# Reading a nanobody interface on a Flavobacterium HMA domain

The target is the HMA domain-containing protein from Flavobacterium: MRTTIKRQIPVLQMGCASCANKIASKVQVLNGIVSAEVNYASAMLSLEFFPKIITLSEVQKAVQDAGYDLFIEEGANENKTLSSIQEEN

The starting binder is a nanobody (VHH): QVQLQESGGGLVQPGGSLRLSCAASGTTVEYNPWGWYRQAPGKERELVASIFINGGTAYAESVEGRFTISRDNVKNTLYLQMNSLKPEDTAMYYCRDNFYYSWGQGTQVTVSS

Co-folded model of the target and the binder:
């Protein structure tokens, strides 16, 4: 039974095509990552990883340290109790 | 240019052992993450084992406790020690540099009584 997860994650603050390679290279070398590819045209990170070894929050932190960011959907790494009273108007 | 050469496959009986090697040139075993993959006839290629830059490892559940990935940085060679082999382990085995996504040509492992 496979224990890796595949995700597509929007990349923020990516202003050039060479930035895509820098982001992918930063993520590819993290322990727990199987593959990481960044598509500049779609601004998406395609990620396969071992969730028992690395979390999306840890991937996000590495991308932030490189000067960029990832959009991690709510419920992936945040407590939803506070967000349940937010207005979505 | 990256070149990867797998070896060590063969025919073994259930319960036997094999050690696969992946000799690398044009890339590094020490400073890149690596993986072993396998493909049985009519199935998709699947990840078997990973080794990360810090030397940490991870395995597919079907092989955990039986297979061990390792590397020799002096010989620039990746290994897969396969113990307690089962007929279900029969496949073509490939190494991959998980930084450049380069593949070897594969080595056949056949586990048959």
């Amino acid at each position: 039974m496979r224990t890796t997860i595949k995700r597509q994650i929007p990349v923020l603050q990516m202003g050039c095509a060479s930035c895509a390679n820098k982001i992918a290279s930063k993520v590819q070398v993290l322990n727990g990552i199987v593959s990481a590819e960044v598509n500049y045209a779609s601004a998406m990170l395609s990620l396969e990883f071992f969730p028992k070894i690395i979390t999306l929050s840890e991937v996000q932190k590495a991308v932030q340290d490189a000067g960029y960011d990832l959009f991690i959907e709510e419920g992936a790494n945040e407590n939803k109790t506070l967000s349940s009273i937010q207005e979505e108007n | 240019q990256v070149q990867l050469q797998e070896s060590g496959g063969g025919l073994v009986q259930p319960g036997g052992s094999l050690r696969l090697s992946c000799a690398a040139s044009g890339t590094t075993v020490e400073y890149n993450p690596w993986g072993w993959y396998r493909q049985a006839p009519g199935k998709e290629r699947e990840l078997v084992a990973s080794i990360f830059i810090n030397g940490g490892t991870a395995y597919a559940e079907s092989v955990e406790g039986r297979f061990t990935i390792s590397r020799d940085n002096v010989k620039n060679t990746l290994y897969l020690q396969m113990n307690s082999l089962k007929p279900e382990d029969t496949a073509m085995y490939y190494c991959r540099d998980n930084f450049y996504y380069s593949w070897g040509q594969g080595t056949q492992v056949t586990v048959s009584s």

The site runs from the target's helical Q28 and V29, through a loop at L30 to I33, into a strand carrying V34, S35 and E37. Target loop residues F50, K52 and I53 lie alongside. At the start, the nanobody's framework L47 and CDR2 cover target F50 and the N31 loop, while CDR3 meets Q28, V29 and the strand. Numbering is sequential along each chain, with no antibody scheme applied.

All structures and outcomes here reflect a computed view of the interface, and none comes from the bench. Each mutant is compared with the baseline, the best design up to that point.

## A58G

The CDR2 swap A58G is predicted to be beneficial. Alanine packs against target F50, whereas glycine only grazes target F50 and I53. Elsewhere, binder E61 gains a salt bridge to target K52, binder N54 stops packing on target N31, and binder Y101 loses its hydrogen bonds to target Q28 and A36. Removing the methyl may let the nanobody settle differently. This mutant becomes the baseline.

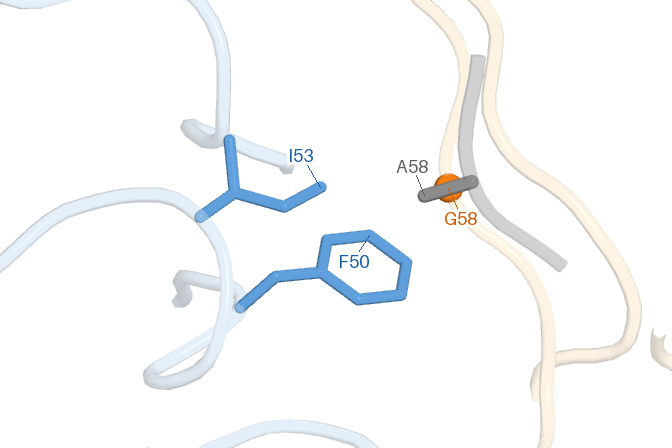
A58G beside target F50 and I53, with the old side chain gray, the new one orange and target residues blue. Here and below, any dashes link polar atoms that lie close in one sampled model; the discussion ignores those that don't recur across predictions.

## F52Y/N54D/Y101V

With F52Y/N54D/Y101V, the modelled interaction gets far weaker, and no reliable binding mode emerges. In the baseline, binder F52 lies against target N31, G32, I33, F50 and I53, binder N54 hydrogen-bonds to the target's V29 backbone, and binder Y101 rests on target S35. Burying a tyrosine hydroxyl could be costly, and aspartate cannot donate a hydrogen bond as asparagine does, but neither effect is isolated.

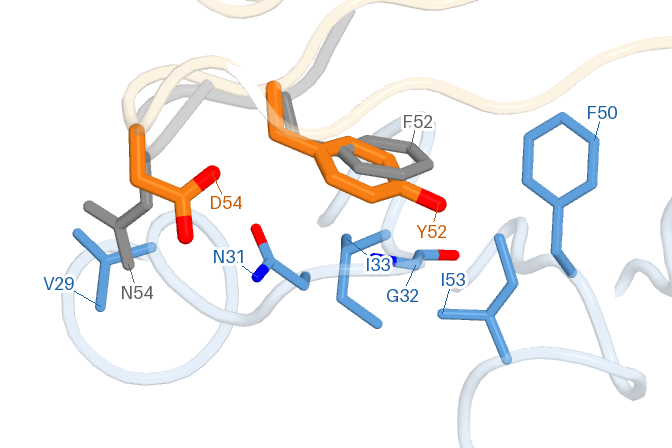
F52Y and N54D laid onto the baseline pose, near target V29, N31, I33 and F50.

## I53V/N54G/F99A

Predicted affinity is higher for I53V/N54G/F99A, although every side chain shrinks. Valine keeps the contact with target V29 but gives up Q28. Glycine loses the hydrogen bond to the V29 backbone, and alanine only brushes Q28, where phenylalanine packs. Binder Y101 picks up target E37, and the E61 salt bridge disappears. Less crowding against the target helix is a plausible reading, with no single swap earning the credit. All three are carried forward.

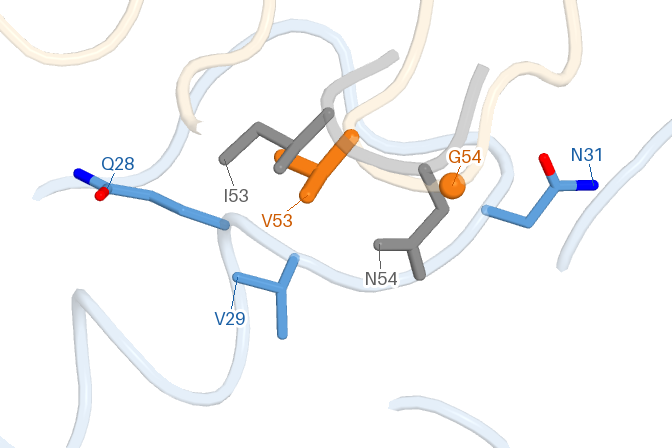
I53V and N54G next to target Q28, V29 and N31.

## P33I

P33I, in CDR1, is predicted to be neutral. Proline sits at the edge of contact with target Q28, I33 and V34, and isoleucine packs against them properly. Binder E61 trades a backbone hydrogen bond to target T3 for the salt bridge to target K52. The extra packing brings no net benefit, so proline stays.

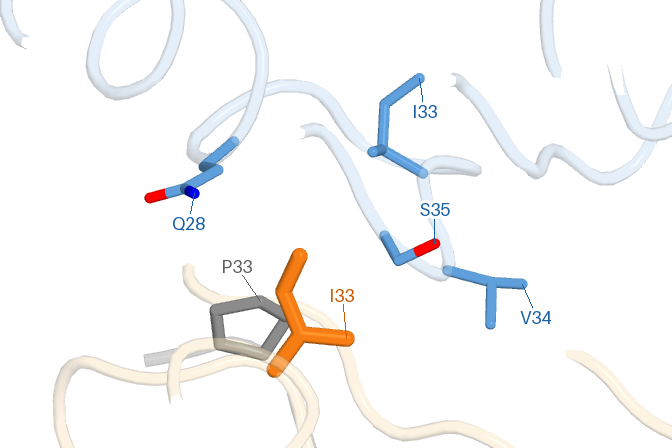
P33I facing target Q28, I33 and V34.

## F52Q/V53Y/Y101K

F52Q/V53Y/Y101K is predicted to be severely damaging, and the complex cannot be placed with confidence. Glutamine puts a polar amide where binder F52 covers the target's N31 loop and F50. Tyrosine adds bulk where valine meets target V29, and lysine replaces the ring lying on target S35 and E37. Any attraction between lysine and E37 is evidently not enough to rescue the combination.

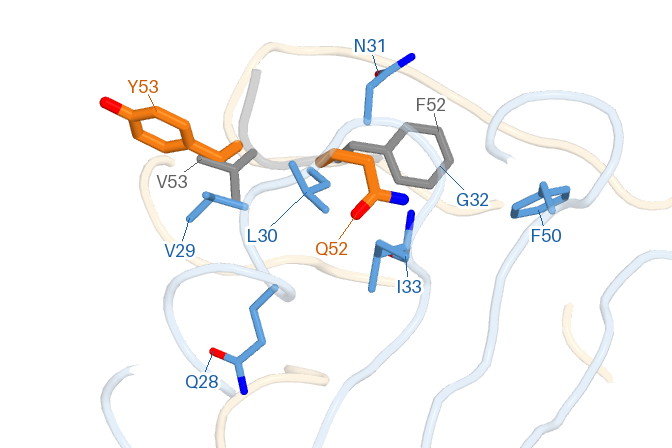
F52Q and V53Y laid onto the baseline pose, near target V29, N31, I33 and F50.

## S50R/G56Y/T57S

For S50R/G56Y/T57S, predicted affinity is much lower and the pose is uncertain. Binder S50 normally packs on target F50, while binder G56 and T57 skim target N31 and I53 respectively. Arginine and tyrosine are far larger than the residues they replace, so I suspect crowding, though the mutant offers no dependable contacts to confirm it.

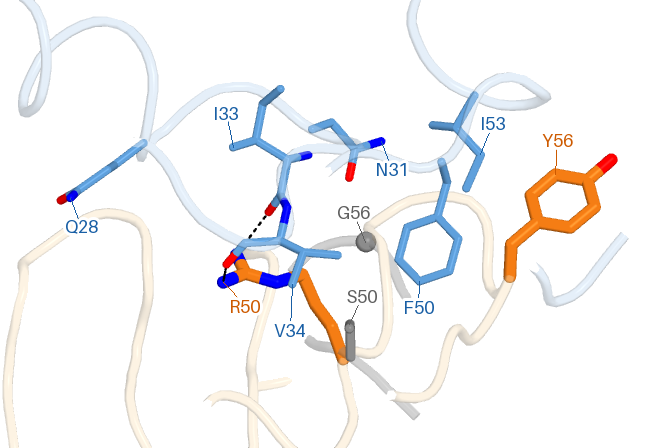
S50R and G56Y near target N31, V34, F50 and I53.

## V53R

V53R on its own is predicted to be strongly deleterious. Arginine still packs on target V29, as valine does, and binder E61 again exchanges target T3 for K52. The contacts alone do not explain the loss. A long, charged side chain probably makes a poor partner for this hydrophobic spot on the helix. Valine remains in the baseline.

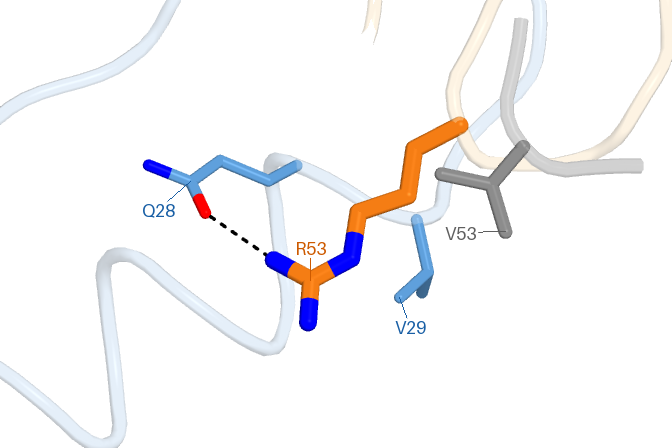
V53R against target Q28 and V29.

## G58I/Y59F/N98D

G58I/Y59F/N98D makes the modelled interaction far weaker and leaves no trustworthy pose. In the baseline, binder G58 and Y59 approach target F50 only lightly, and binder N98 packs on target V34 and hydrogen-bonds to its backbone. Isoleucine may be too big for position 58, while aspartate would set a negative charge against the strand. Either could contribute, as could the lost tyrosine hydroxyl.

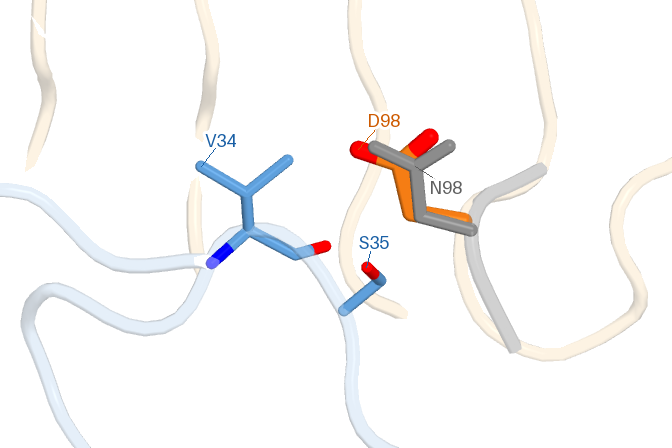
N98D laid onto the baseline pose, beside target V34 and S35.

## G54L/Y100R/Y101L

G54L/Y100R/Y101L is predicted to be advantageous. Leucine at binder 54 just reaches target V29 and N31, where glycine has no lasting contact. Neither tyrosine nor arginine at 100 engages the target steadily. Leucine at 101 keeps target E37 but releases S35, and the salt bridge from binder E61 to target K52 returns. These modest changes do not reveal which swap matters. The three together form the new baseline.

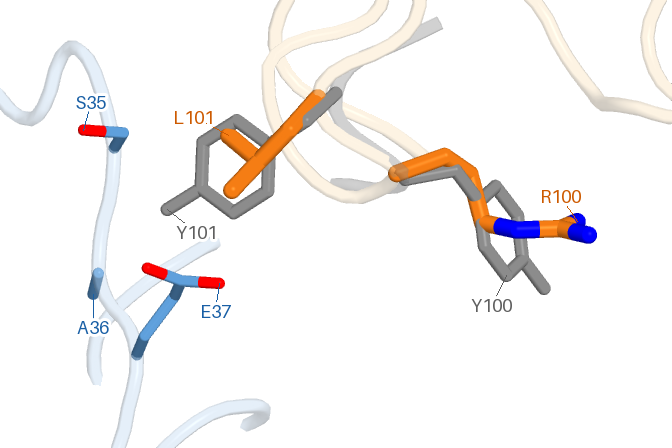
Y101L and Y100R near target S35, A36 and E37.

## E30R/P33I/L101G

Predicted affinity is lower with E30R/P33I/L101G. Binder position 30 has no stable target contact with either charge. The new isoleucine packs on target Q28, I33 and V34 as before, while glycine at 101 abandons leucine's contact with target E37. That lost packing is one candidate for the decline, but the other swaps cannot be cleared.

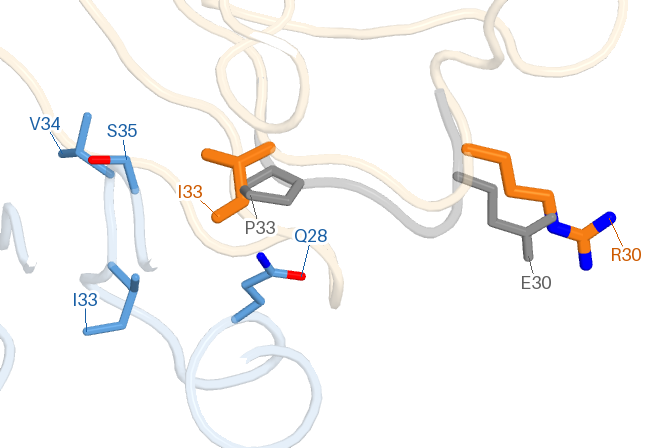
P33I and E30R, with target Q28, I33, V34 and S35.

## G56P/G58T/Y59Q

G56P/G58T/Y59Q is predicted to be highly damaging, with no convincing arrangement of the two chains. Binder G56 now makes a backbone hydrogen bond to target N31. Proline lacks an amide hydrogen and restricts the backbone, so it could disrupt that geometry. Threonine adds a branched side chain near target F50 and I53, and glutamine removes a ring that grazes target T3 and F50.

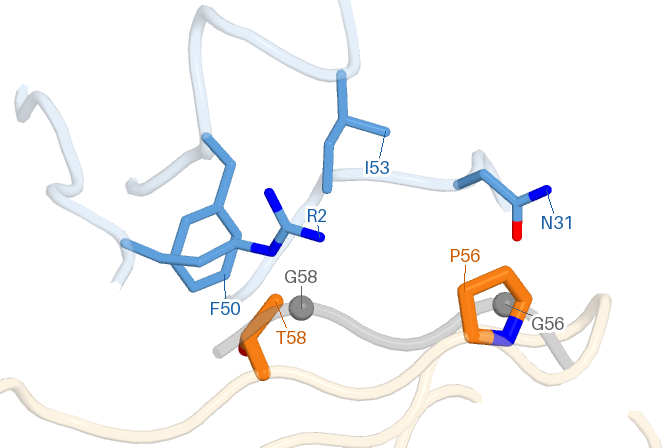
G58T and G56P near target R2, N31, F50 and I53.

## F52V/V53F/Y59L

The modelled interaction gets much weaker with F52V/V53F/Y59L, and again the pose is unresolved. The first two swaps reverse the order of a ring and a small branched residue. Valine is probably too short to span the target's N31 loop, F50 and I53, while phenylalanine may crowd target V29. Y59L also alters the light contact with target T3 and F50.

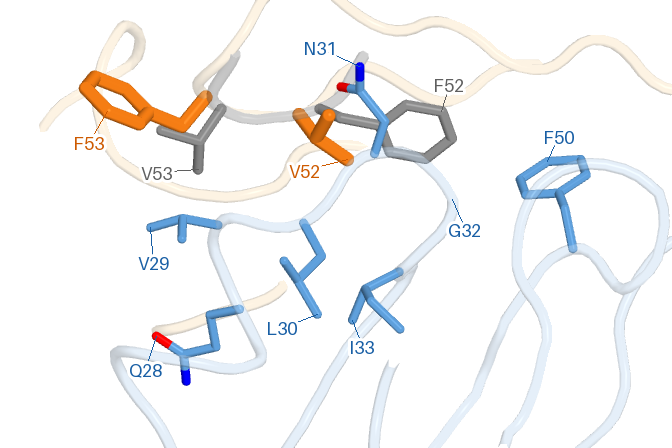
F52V and V53F laid onto the baseline pose, near target V29, N31, I33 and F50.

## P33I on the current baseline

P33I, tried alone in this newer background, is predicted to be deleterious. Isoleucine once more turns proline's glancing contacts with target Q28, I33 and V34 into packing, but binder N98 now loses its packing on V34. The two side chains may compete for that surface. This also means P33I could account for some of the decline in E30R/P33I/L101G.

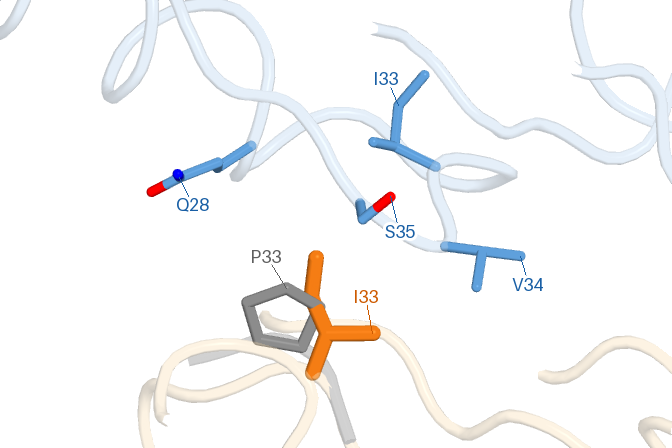
P33I beside target Q28, I33, V34 and S35.

## S50T/N98H/L101Y

S50T/N98H/L101Y gives a much lower predicted affinity. Threonine packs on target F50 just as serine does. Histidine keeps asparagine's packing on target V34 and adds a backbone hydrogen bond there, while tyrosine at 101 loses hold of target E37. Larger residues at binder 50 and 98 might shift the fit, although the contacts hardly account for so large a drop.

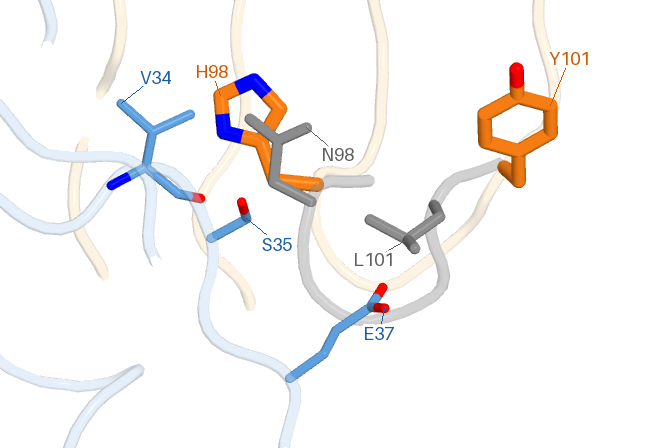
N98H and L101Y along target V34, S35 and E37.

## L54F/G55A/G56K

L54F/G55A/G56K is predicted to be very damaging. Phenylalanine grazes target V29 and N31 much as leucine does, and alanine loses the faint contact binder G55 has with N31. Lysine packs on N31, but the backbone hydrogen bond from position 56 is gone. Glycines allow turn geometries that other residues resist, so replacing both may distort the tip of CDR2.

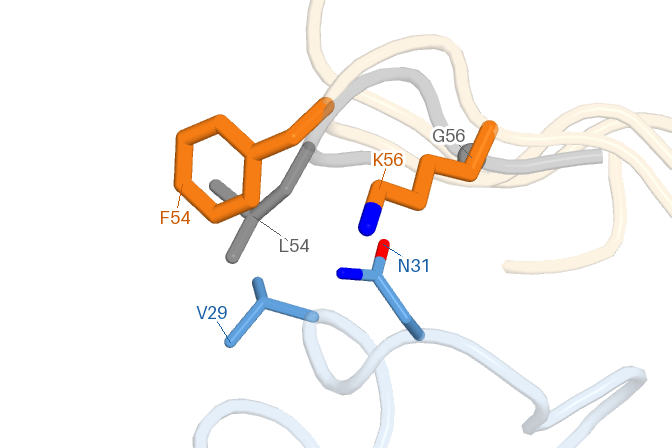
L54F and G56K next to target V29 and N31.

## S50H/V53F/L54S

With S50H/V53F/L54S, the modelled interaction is far weaker and the nanobody has no well-defined position. Rings replace the small side chains that pack on target F50 and V29, and serine removes the leucine near target V29 and N31. The result fits the earlier signs that binder 50 and 53 have little spare room, without separating the two.

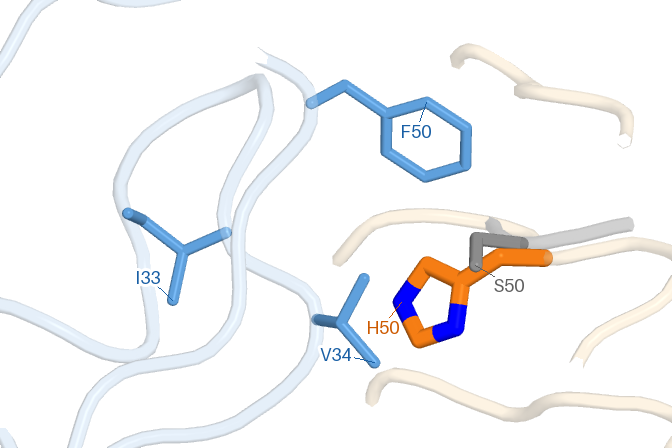
S50H near target I33, V34 and F50.

## L54N/A99F/R100Y

L54N/A99F/R100Y, which restores three starting residues, is predicted to be strongly deleterious. Asparagine keeps only a faint contact with target N31 and loses V29. Phenylalanine packs on target Q28, which alanine merely brushes, and position 100 still has no steady partner. The contacts do not explain the size of the loss, but at least one of the baseline's three residues appears to matter in this background.

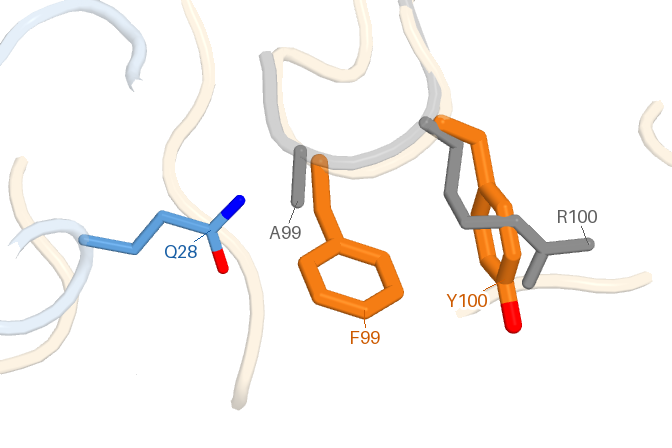
A99F and R100Y, with target Q28.

## V53I/G58A/L101Y

V53I/G58A/L101Y, also a return to starting residues, is predicted to be tolerated, with essentially no change. Isoleucine adds target Q28 to the V29 contact, alanine packs on target F50, and tyrosine covers target S35 as well as E37. Binder L54 also packs on V29. More contact again brings no gain, and the earlier benefit of A58G may depend on context or be offset here. The baseline stays.

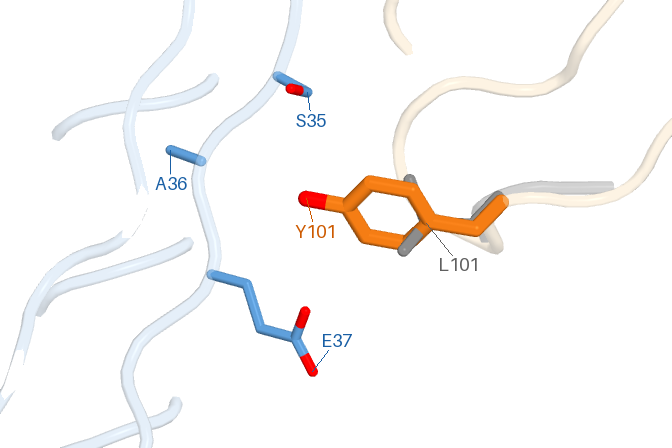
L101Y beside target S35, A36 and E37.

## What the target wants from a binder

The best design overall is the baseline established by G54L/Y100R/Y101L: QVQLQESGGGLVQPGGSLRLSCAASGTTVEYNPWGWYRQAPGKERELVASIFVLGGTGYAESVEGRFTISRDNVKNTLYLQMNSLKPEDTAMYYCRDNARLSWGQGTQVTVSS

Relative to the start it carries I53V/N54L/A58G/F99A/Y100R/Y101L. Its predicted affinity is much higher, and its interface is modelled with confidence.

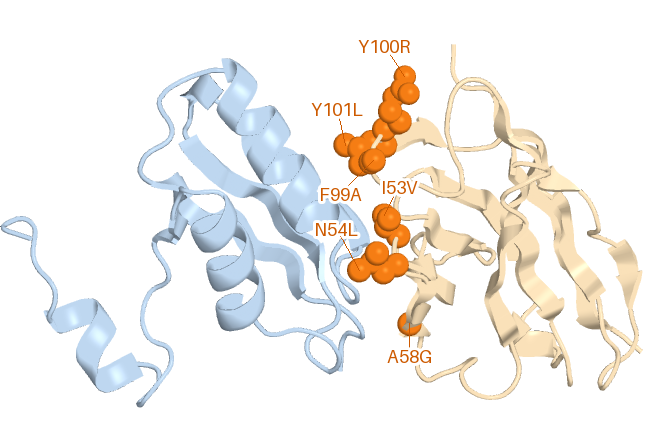
The final complex, with the target pale blue, the binder pale orange and side chains that differ from the start as orange spheres.

The predictions favor a compact, largely hydrophobic CDR2 face. Binder F52 covers target N31, G32, I33, F50 and I53, supported by binder L47 on target V34 and F50 and a small S50 on target F50. Every mutant replacing F52 or S50 fares much worse, though always with other swaps present. Binder 53 suits valine or isoleucine against target V29, and 58 suits glycine or alanine. The glycines at 55 and 56 are best kept, with G56 hydrogen-bonding to target N31.

In CDR3, the models favor N98 on target V34 and leucine or tyrosine at 101 on target E37. Binder L54, A99 and R100 are worth keeping as a set, despite their slight or absent contacts. The salt bridge from binder E61 to target K52 is part of the final interface, but it also appears in a much weaker mutant.

The computed outcomes argue most directly against arginine at binder 53 and, in the final background, isoleucine at 33. More tentatively, they disfavor rings at 53, bulk at 50, 56 and 58, and polar or smaller replacements for F52. On this target, extra packing alone is a poor guide to predicted affinity.